Mutating a nanobody against a bacterial phosphatase-like domain

The target was the beta-lactamase hydrolase-like protein phosphatase-like domain-containing protein from Alphaproteobacteria.

Target sequence: MDIRRISEDYAVSPQIAVEDVAAIKAAGFRSVVCNRPDGEDAGQPPVAAIAEAAKAAGLDFRHVPVVSGAMTMDDVTAMAAALKDLPGPVFAYCRSGTRSANLYGFIKERGL

Starting nanobody, numbered sequentially along the chain: EVQLVESGGGLVQTGDSLRLSCAASGSDFSDWIMAWFRQAPGKQRELVARVPTPRLPYYADFAKVRFTISRDTAKQTVYLQMSSLRPEDTAVYYCAVRNVFDKYWGQGTQVTVSS

Here is the predicted structure of the unmutated complex.
């Protein structure tokens, strides 16, 4: 599991497996956000399976999908709202972590 | 293997326009941020503009009115259209691509604006 911490409250990662959720909890995160639509790659774990595992481990979960190459201001606004609702620190993932990192960067730039 | 190929710099007059281009190859950059920076002599490199997608550009304050960043995602190319150029825009302009793990720079292209 390849975690990149952006701040004390936010880290990003490539796609995770259901089995990774216990380690995310153990690392001190309180919430998980998936920024990846289902069905991008063959063998991609469904978001529902990750959400179920997160909730079973006592983590809050949110799905805020962003289409690769097509991030919009609506996506940034939706992620900002999710981050306000969710207890930190937040663990966010997509395919490579790049969309999750970009969302956070734009939120901070815009004072959202 | 990652290559950034810049073009479009040169010597121009105050008030002229110039279009910079940078083509990226060697990886899929669809989710990467593409950006232009500039560095004038004796100054630090500064952001001009960046664009993760065509719909979400960001500009430094000095660039907001006179410069337009755009990208063609299929061609993996980022552009900087500069208009109403002034002598203070004289700098080496650098193309960059980045994600959470990596950042690559172009070699830079000189833009010189004479009075």
């Amino acid at each position: 599991m390849d975690i990149r911490r952006i701040s004390e409250d936010y880290a990003v990662s490539p796609q995770i497996a259901v089995e990774d959720v216990a380690a995310i909890k153990a690392a001190g995160f309180r919430s998980v956000v998936c920024n990846r639509p289902d069905g991008e790659d063959a063998g991609q774990p469904p978001v529902a399976a990750i959400a179920e595992a997160a909730k079973a481990a006592g983590l809050d979960f949110r799905h805020v999908p962003v289409v690769s190459g097509a991030m919009t201001m609506d996506d940034v606004t939706a992620m900002a709202a999710a981050l306000k609702d969710l207890p930190g620190p937040v663990f966010a993932y997509c395919r490579s972590g790049t969309r999750s990192a970009n969302l956070y960067g734009f939120i901070k730039e815009r004072g959202l | 293997e990652v290559q950034l190929v810049e073009s479009g710099g040169g010597l121009v007059q105050t008030g002229d326009s110039l279009r910079l281009s940078c083509a990226a190859s060697g990886s899929d950059f669809s989710d990467w941020i593409m950006a232009w920076f500039r560095q004038a002599p004796g100054k630090q490199r500064e952001l001009v503009a960046r664009v993760p997608t065509p719909r979400l550009p960001y500009y430094a304050d000095f660039a907001k009115v006179r410069f337009t960043i755009s990208r063609d995602t299929a061609k993996q190319t980022v552009y900087l259209q500069m208009s109403s150029l002034r002598p203070e825009d004289t700098a080496v302009y650098y193309c960059a691509v980045r994600n959470v793990f990596d950042k690559y720079w172009g070699q830079g292209t000189q833009v010189t604006v004479s009075s």

Every structure and binding outcome here was computed, and none was measured.

The first mutant carried p.Arg50Ala in the nanobody's CDR2, where the arginine had formed a salt bridge with target Glu109. The mutation was predicted to diminish binding, and the starting design remained the running best. No reliable pose emerged, probably because a methyl side chain could neither reach the glutamate nor balance its charge.

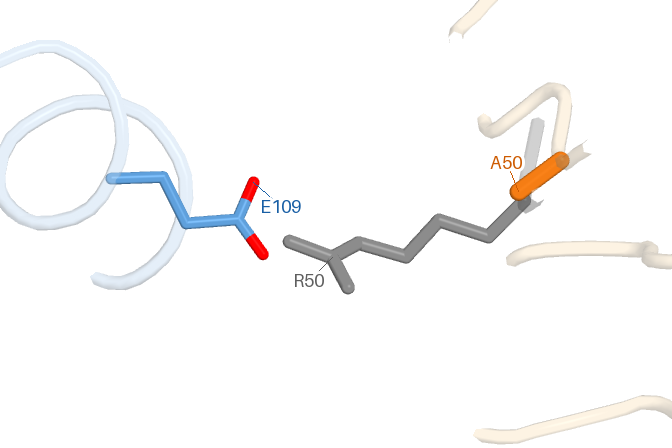
Close-up of p.Arg50Ala with target Glu109, showing the old side chain in gray, the new one in orange and the target in blue. Dashes in these pictures mark polar contacts in a single prediction; the text follows the consensus of the predictions, so the two can differ.

Next, p.Pro52Leu in CDR2 was combined with p.Val100Ile and p.Phe101Gly in CDR3. Pro52 had rested on target Phe106. Val100 had touched target Val12 and Ala101, its backbone hydrogen-bonding to Arg4, and Phe101 had lain against target Asp2, Arg4 and Pro14. The combination was computed to be favorable and became the running best. Leu52 now touched target Met71, Asn102 and Phe106, while Ile100 lost the hydrogen bond but contacted target Arg4, Val12, Gly97, Thr98 and Ala101. Gly101 only grazed target Arg4, and binder Thr53 left target Gly69. The larger aliphatic side chains may have filled the interface better, although no mutation could be credited alone.

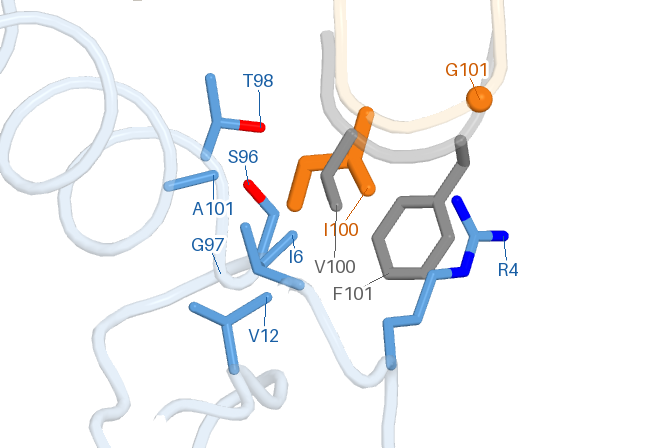
The mutations p.Val100Ile and p.Phe101Gly, with target Arg4, Val12, Thr98 and Ala101.

The mutation p.Leu56Arg replaced a CDR2 leucine nestled against target Met71, Thr72, Met73 and Phe106. It was expected to reduce affinity sharply and was dropped. The complex could not be modelled with confidence, suggesting that this largely nonpolar patch did not accommodate a long, charged side chain.

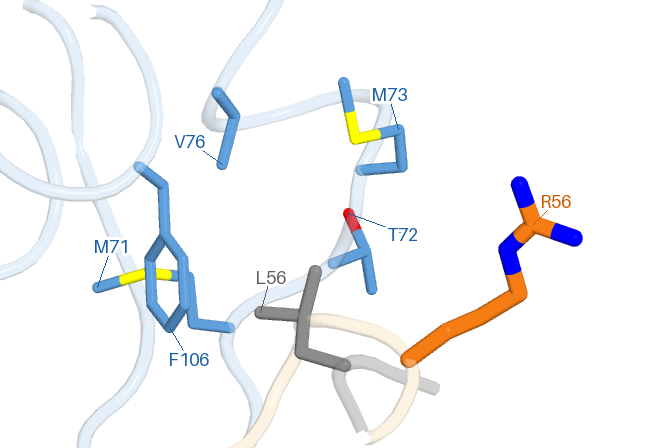
The p.Leu56Arg mutant overlaid on the earlier pose, with target Met71, Met73 and Phe106.

In CDR3, p.Asn99Asp was paired with p.Ile100Val. Asn99 had touched target Thr98, and Ile100 the patch around target Val12 and Ala101. Predicted to be deleterious, the pair was not kept. Asp99 formed a salt bridge with target Arg4, and binder Asp28 gained a hydrogen bond to target Ser96, but Val100 missed target Gly97 and Thr98. Binder Leu52 also lost target Asn102, and binder Thr53 lost its hold on target Met71. The new polar contacts apparently failed to repay the looser fit.

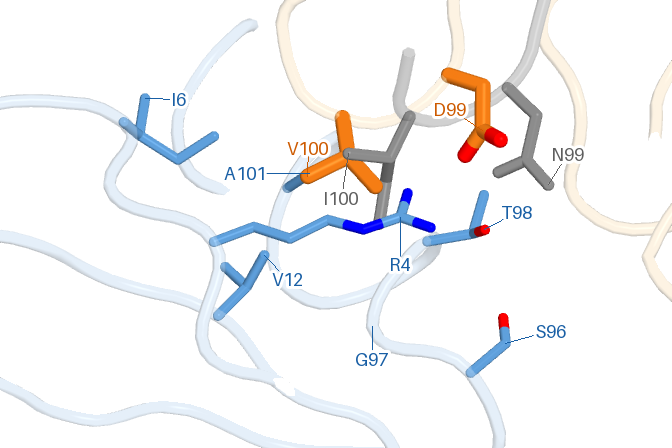
The mutations p.Ile100Val and p.Asn99Asp, with target Arg4, Val12, Gly97 and Thr98.

Another mutant combined p.Asp31Phe, p.Arg50Ser and p.Asn99Asp. Asp31, in CDR1, had formed a salt bridge with target Arg99, touched Thr98, and hydrogen-bonded to target Ser68, the Gly69 backbone and, through its own backbone, Asn102. Arg50 had paired with target Glu109, and Asn99 had touched target Thr98. The set was computed to be strongly unfavorable and was discarded. It gave no dependable pose, plausibly because two salt bridges were removed at once.

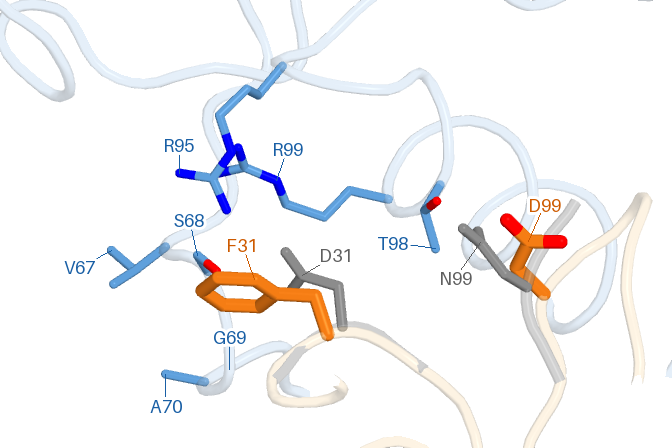
The mutations p.Asp31Phe and p.Asn99Asp overlaid on the earlier pose, with target Ser68, Thr98 and Arg99.

Within CDR2, p.Leu52His, p.Arg55Gly and p.Tyr58Phe came together. Leu52 had sat against target Met71, Asn102 and Phe106, whereas Arg55 and Tyr58 had merely brushed target Thr72 and Glu109, respectively. These mutations were predicted to diminish binding greatly, so the running best stood. The new contacts were uncertain. Histidine may have been too polar for the leucine's site, or glycine may have loosened the loop.

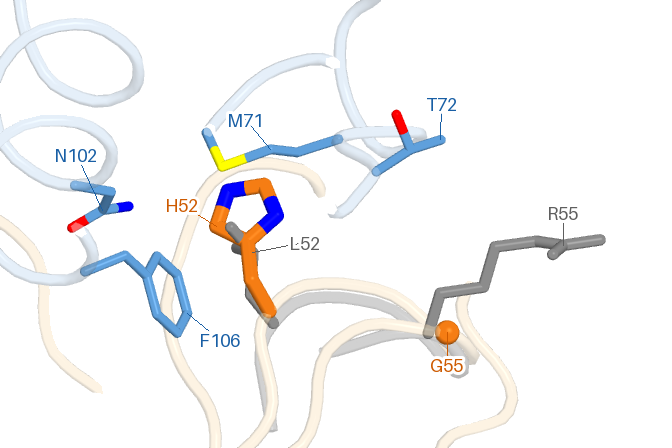
The mutations p.Leu52His and p.Arg55Gly, with target Met71, Thr72, Asn102 and Phe106.

The mutations p.Asp31Val and p.Ile33Pro then accompanied p.Tyr58Phe. Asp31 had held its network around target Ser68 and Arg99, Ile33 had leaned on target Asn102, and Tyr58 had skimmed target Glu109. This trio was expected to reduce affinity substantially and was set aside. No trustworthy complex resulted. Valine lacked the carboxylate for that network, and proline might also have distorted CDR1.

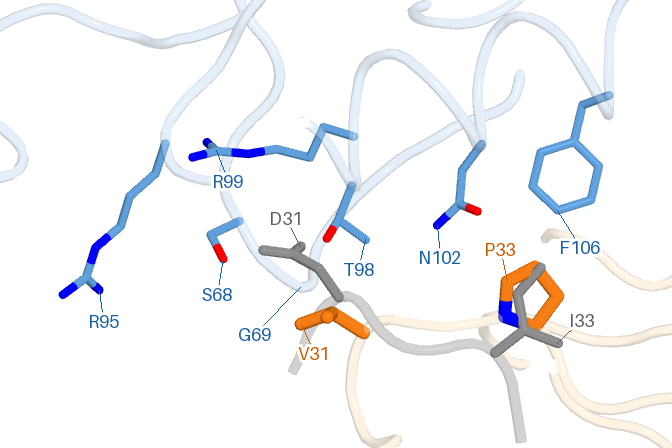
The mutations p.Asp31Val and p.Ile33Pro, with target Ser68, Arg99 and Asn102.

A further mutant joined p.Arg50Glu, p.Asn99Ser and p.Ile100Ala, altering the binder's partners for target Glu109, Thr98 and the Val12 patch, respectively. It was predicted to be highly deleterious and was not carried forward. Its pose was unresolved, but repulsion between binder Glu50 and target Glu109 was a likely contributor, as was the loss of bulk at position 100.

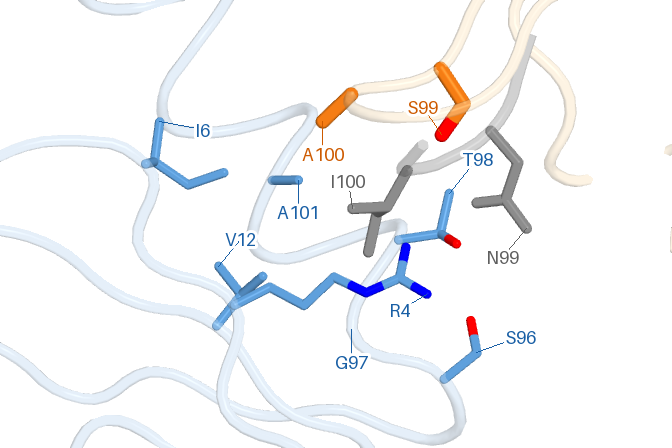
The mutations p.Ile100Ala and p.Asn99Ser overlaid on the earlier pose, with target Arg4, Val12 and Thr98.

The pair p.Leu52Ile and p.Ile100Ser changed the leucine beside target Met71 and Phe106 and the isoleucine beside target Val12 and Ala101. It was computed to be unfavorable, leaving the running best in place. The nanobody could not be positioned reliably. Serine probably offered too little nonpolar surface, and branching nearer the backbone at position 52 may have fitted less well.

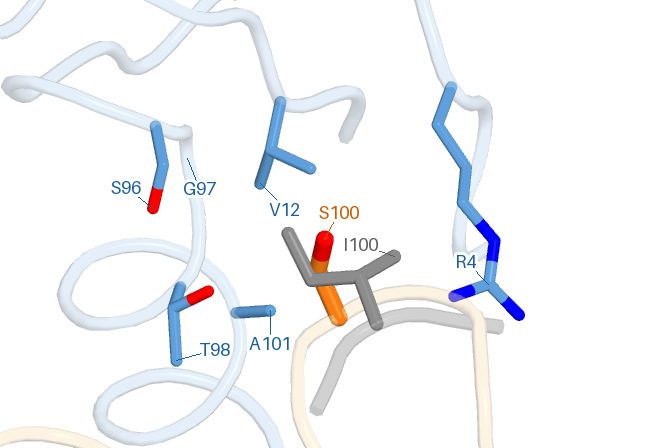
The mutation p.Ile100Ser, with target Arg4, Val12, Thr98 and Ala101.

On its own, p.Leu52Lys replaced the same leucine, which had contacted target Met71, Asn102 and Phe106. Lysine was predicted to diminish binding severely and was rejected. There was no convincing pose to inspect, but burying a charge beside methionine and phenylalanine would presumably have been costly.

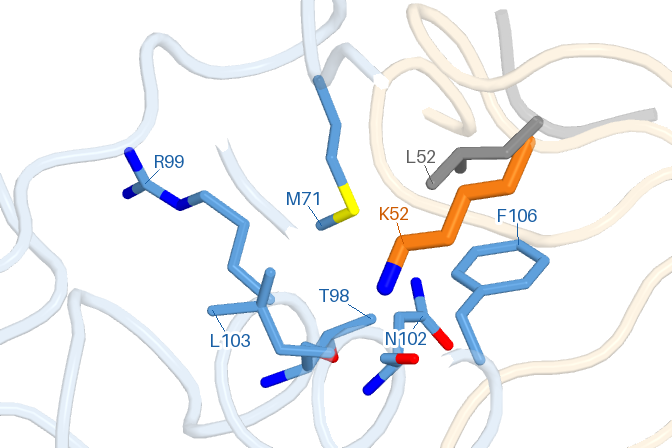
The p.Leu52Lys mutant overlaid on the earlier pose, with target Met71, Asn102 and Phe106.

Next came p.Leu56Gln with p.Ile100Ala. Leu56 had covered the target's Met71, Met73 and Phe106 patch, and Ile100 its Val12 and Ala101 patch. Together they were expected to reduce affinity greatly, and neither was retained. The binding mode was uncertain, perhaps because a polar amide and a short methyl group weakened both hydrophobic contacts.

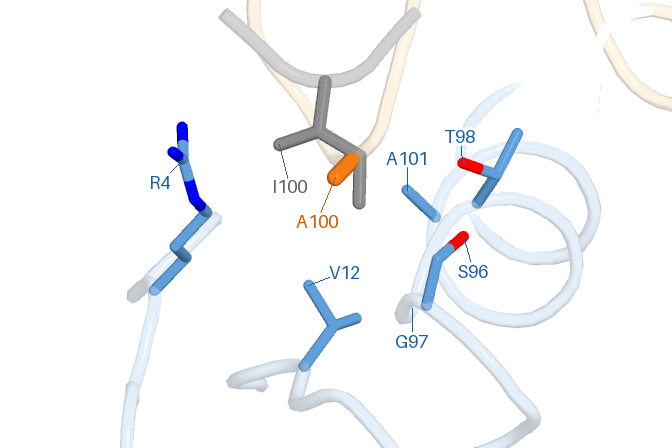
The mutation p.Ile100Ala, with target Val12, Gly97, Thr98 and Ala101.

With p.Asp31Lys, the charge was reversed on the residue that had engaged target Ser68, Gly69 and Arg99. The reversal was computed to be very unfavorable, and the running best kept its aspartate. No credible pose was found. Lysine likely repelled target Arg99 and could not accept the hydrogen bonds that the carboxylate had.

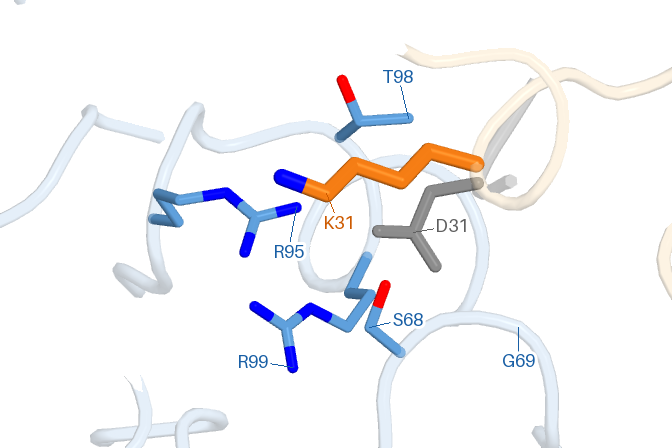
The p.Asp31Lys mutant overlaid on the earlier pose, with target Ser68, Gly69 and Arg99.

Another charge reversal, p.Arg55Glu, changed a CDR2 residue that had only brushed target Thr72. It was predicted to boost binding greatly, and this mutant became the running best. Glu55 settled against target Thr72 and hydrogen-bonded to the backbone of target Met73, while binder Leu56 gave up its Thr72 contact. Met73 lay at the start of a helix, where exposed backbone amides tend to welcome a negative charge, which probably explained the preference for glutamate.

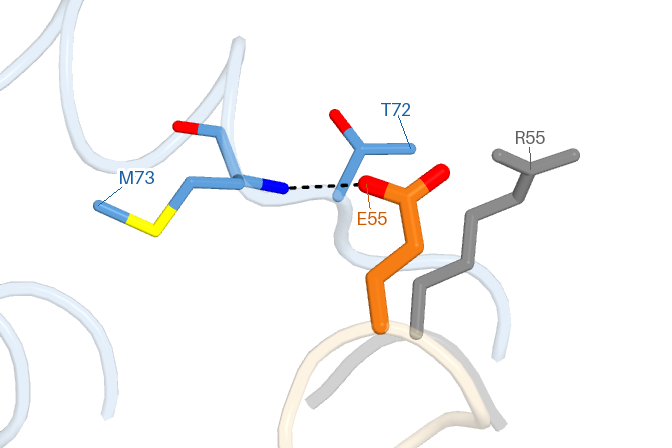
The mutation p.Arg55Glu, with target Thr72 and Met73.

The following mutant carried p.Asp31Tyr, p.Leu56Val and p.Pro57Leu. Asp31 had maintained its bonds around target Arg99, Leu56 had touched target Met71 and Phe106, and Pro57 had just reached target Arg110. The set was predicted to be strongly deleterious and was dropped. It yielded no reliable complex. Losing the carboxylate was a likely cause, possibly compounded by valine's shorter reach.

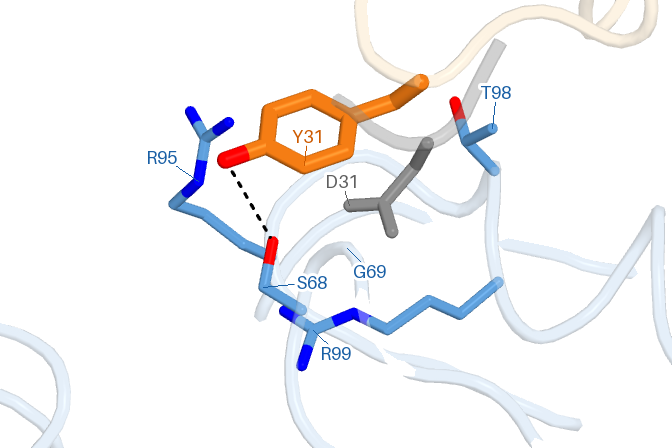
The mutation p.Asp31Tyr, with target Ser68, Gly69, Thr98 and Arg99.

The mutation p.Tyr58Lys replaced a tyrosine in marginal contact with target Glu109. It was expected to enhance affinity and joined the running best. Lys58 formed a salt bridge with that glutamate, and binder Ile100 picked up contact with target Thr98 again. A second positive charge, alongside binder Arg50, seemed to suit this acidic spot.

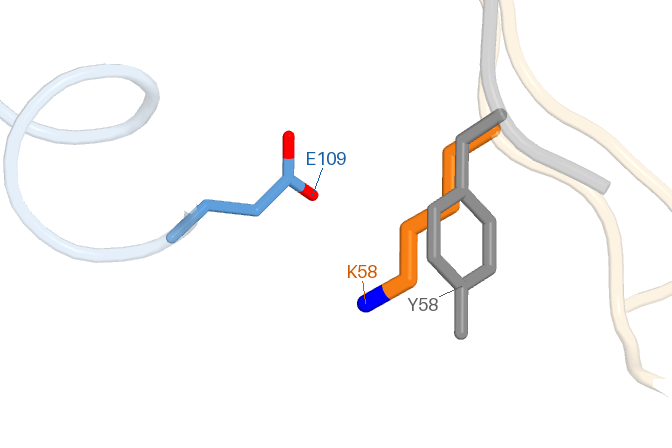
The mutation p.Tyr58Lys, with target Glu109.

Then p.Pro57Thr in CDR2 was paired with p.Lys103Ile in CDR3. Neither old residue had touched the target consistently in the running best. The pair was predicted to be beneficial, and both mutations were carried forward. Neither new residue made a lasting contact either, although binder Asn99 gained a hydrogen bond to target Thr98. Direct contacts did not explain the result, which may have reflected a shift in loop shape.

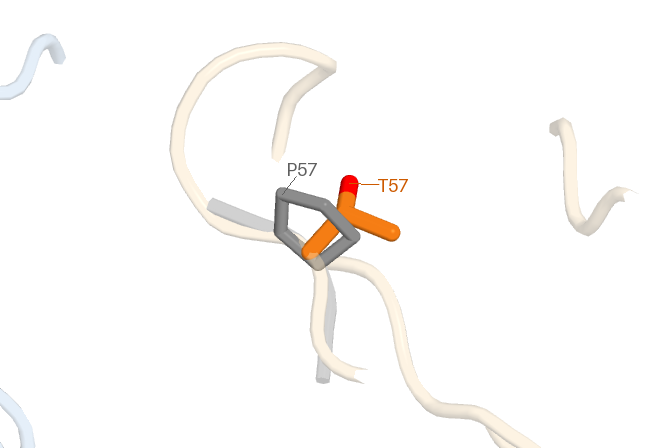
The mutation p.Pro57Thr, with no target residue near enough to be drawn.

With p.Leu56Asp, an acidic side chain replaced the leucine now lying against target Met71, Val76 and Phe106. This was computed to be highly unfavorable, and the leucine stayed. No pose could be assigned confidently. Since arginine had also fared badly here, the patch appeared to need a nonpolar partner and to tolerate neither charge.

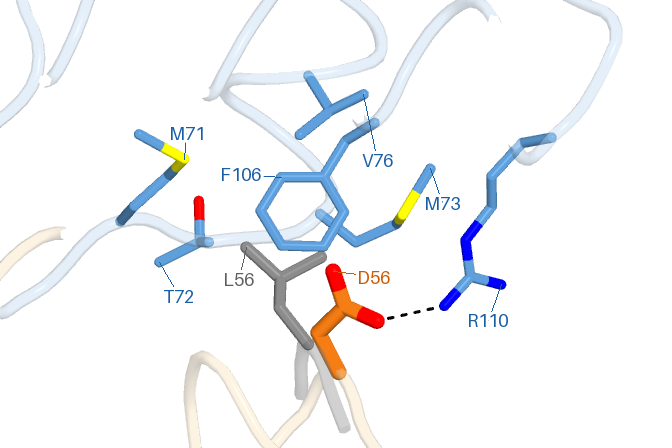
The mutation p.Leu56Asp, with target Met71, Val76 and Phe106.

The mutations p.Asp31Gln and p.Gly101Gln replaced the aspartate bonded to target Ser68, Gly69, Arg99 and Asn102 and the glycine that had grazed target Arg4. They were expected to reduce affinity markedly and were not adopted. Gln31 kept the hydrogen bonds to target Ser68 and Asn102 but lost the Gly69 bond and the Arg99 salt bridge. Binder Gln101 and Ile100 reached target Ile6, yet Ile100 left target Val12, Ile33 left target Asn102, and Asn99 lost its bond to target Thr98. The missing charge probably mattered, though added bulk at position 101 may also have displaced CDR3.

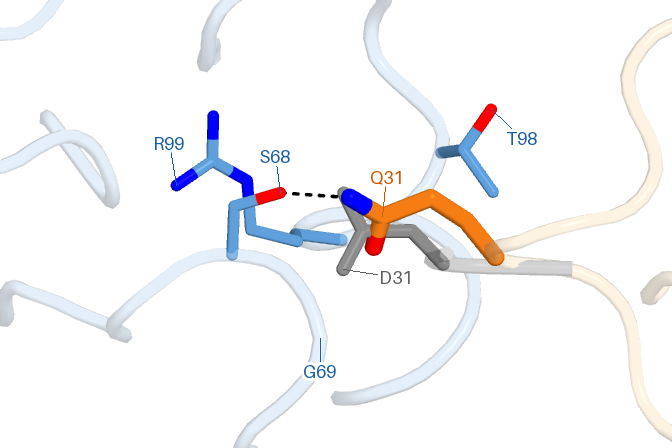
The mutation p.Asp31Gln, with target Ser68, Gly69, Thr98 and Arg99.

The best design overall carried p.Pro52Leu, p.Arg55Glu, p.Pro57Thr, p.Tyr58Lys, p.Val100Ile, p.Phe101Gly and p.Lys103Ile. Together these were predicted to boost binding far above that of the starting nanobody, and the interface was modelled with confidence.

Final sequence: EVQLVESGGGLVQTGDSLRLSCAASGSDFSDWIMAWFRQAPGKQRELVARVLTPELTKYADFAKVRFTISRDTAKQTVYLQMSSLRPEDTAVYYCAVRNIGDIYWGQGTQVTVSS

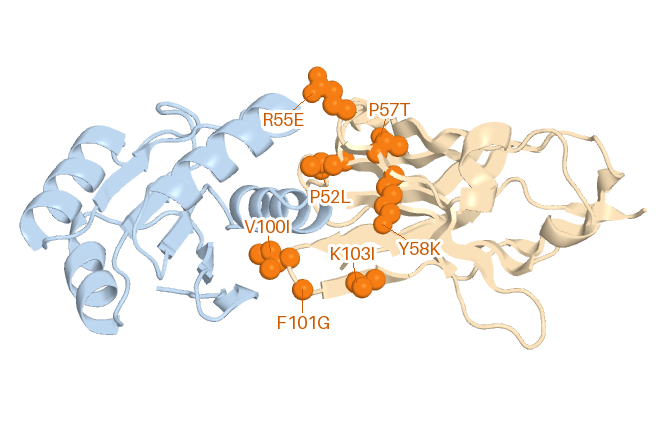
The whole final complex, with the target in pale blue, the binder in pale orange and side chains that differ from the start as orange spheres.

Against this target, the predictions favored well-placed charges around nonpolar contacts. The preferred charges were aspartate at binder position 31 for target Ser68, Gly69 and Arg99, arginine at 50 for target Glu109, and glutamate at 55 for the target Met73 backbone. Lysine at 58 was also favored, although its salt bridge was not among the final model's contacts. The preferred nonpolar residues were leucines at 52 and 56, against target Met71 and Phe106, and isoleucine at 100, against target Val12 and Ala101, though position 100 was never varied alone. Binder Ile33, Thr53 and Asn99 supplied supporting contacts.

The predictions argued against removing or reversing the charge at 31 or 50 and against placing a charge at 52 or 56. With less certainty, because other mutations always came along, they also disfavored a smaller or polar side chain at 100.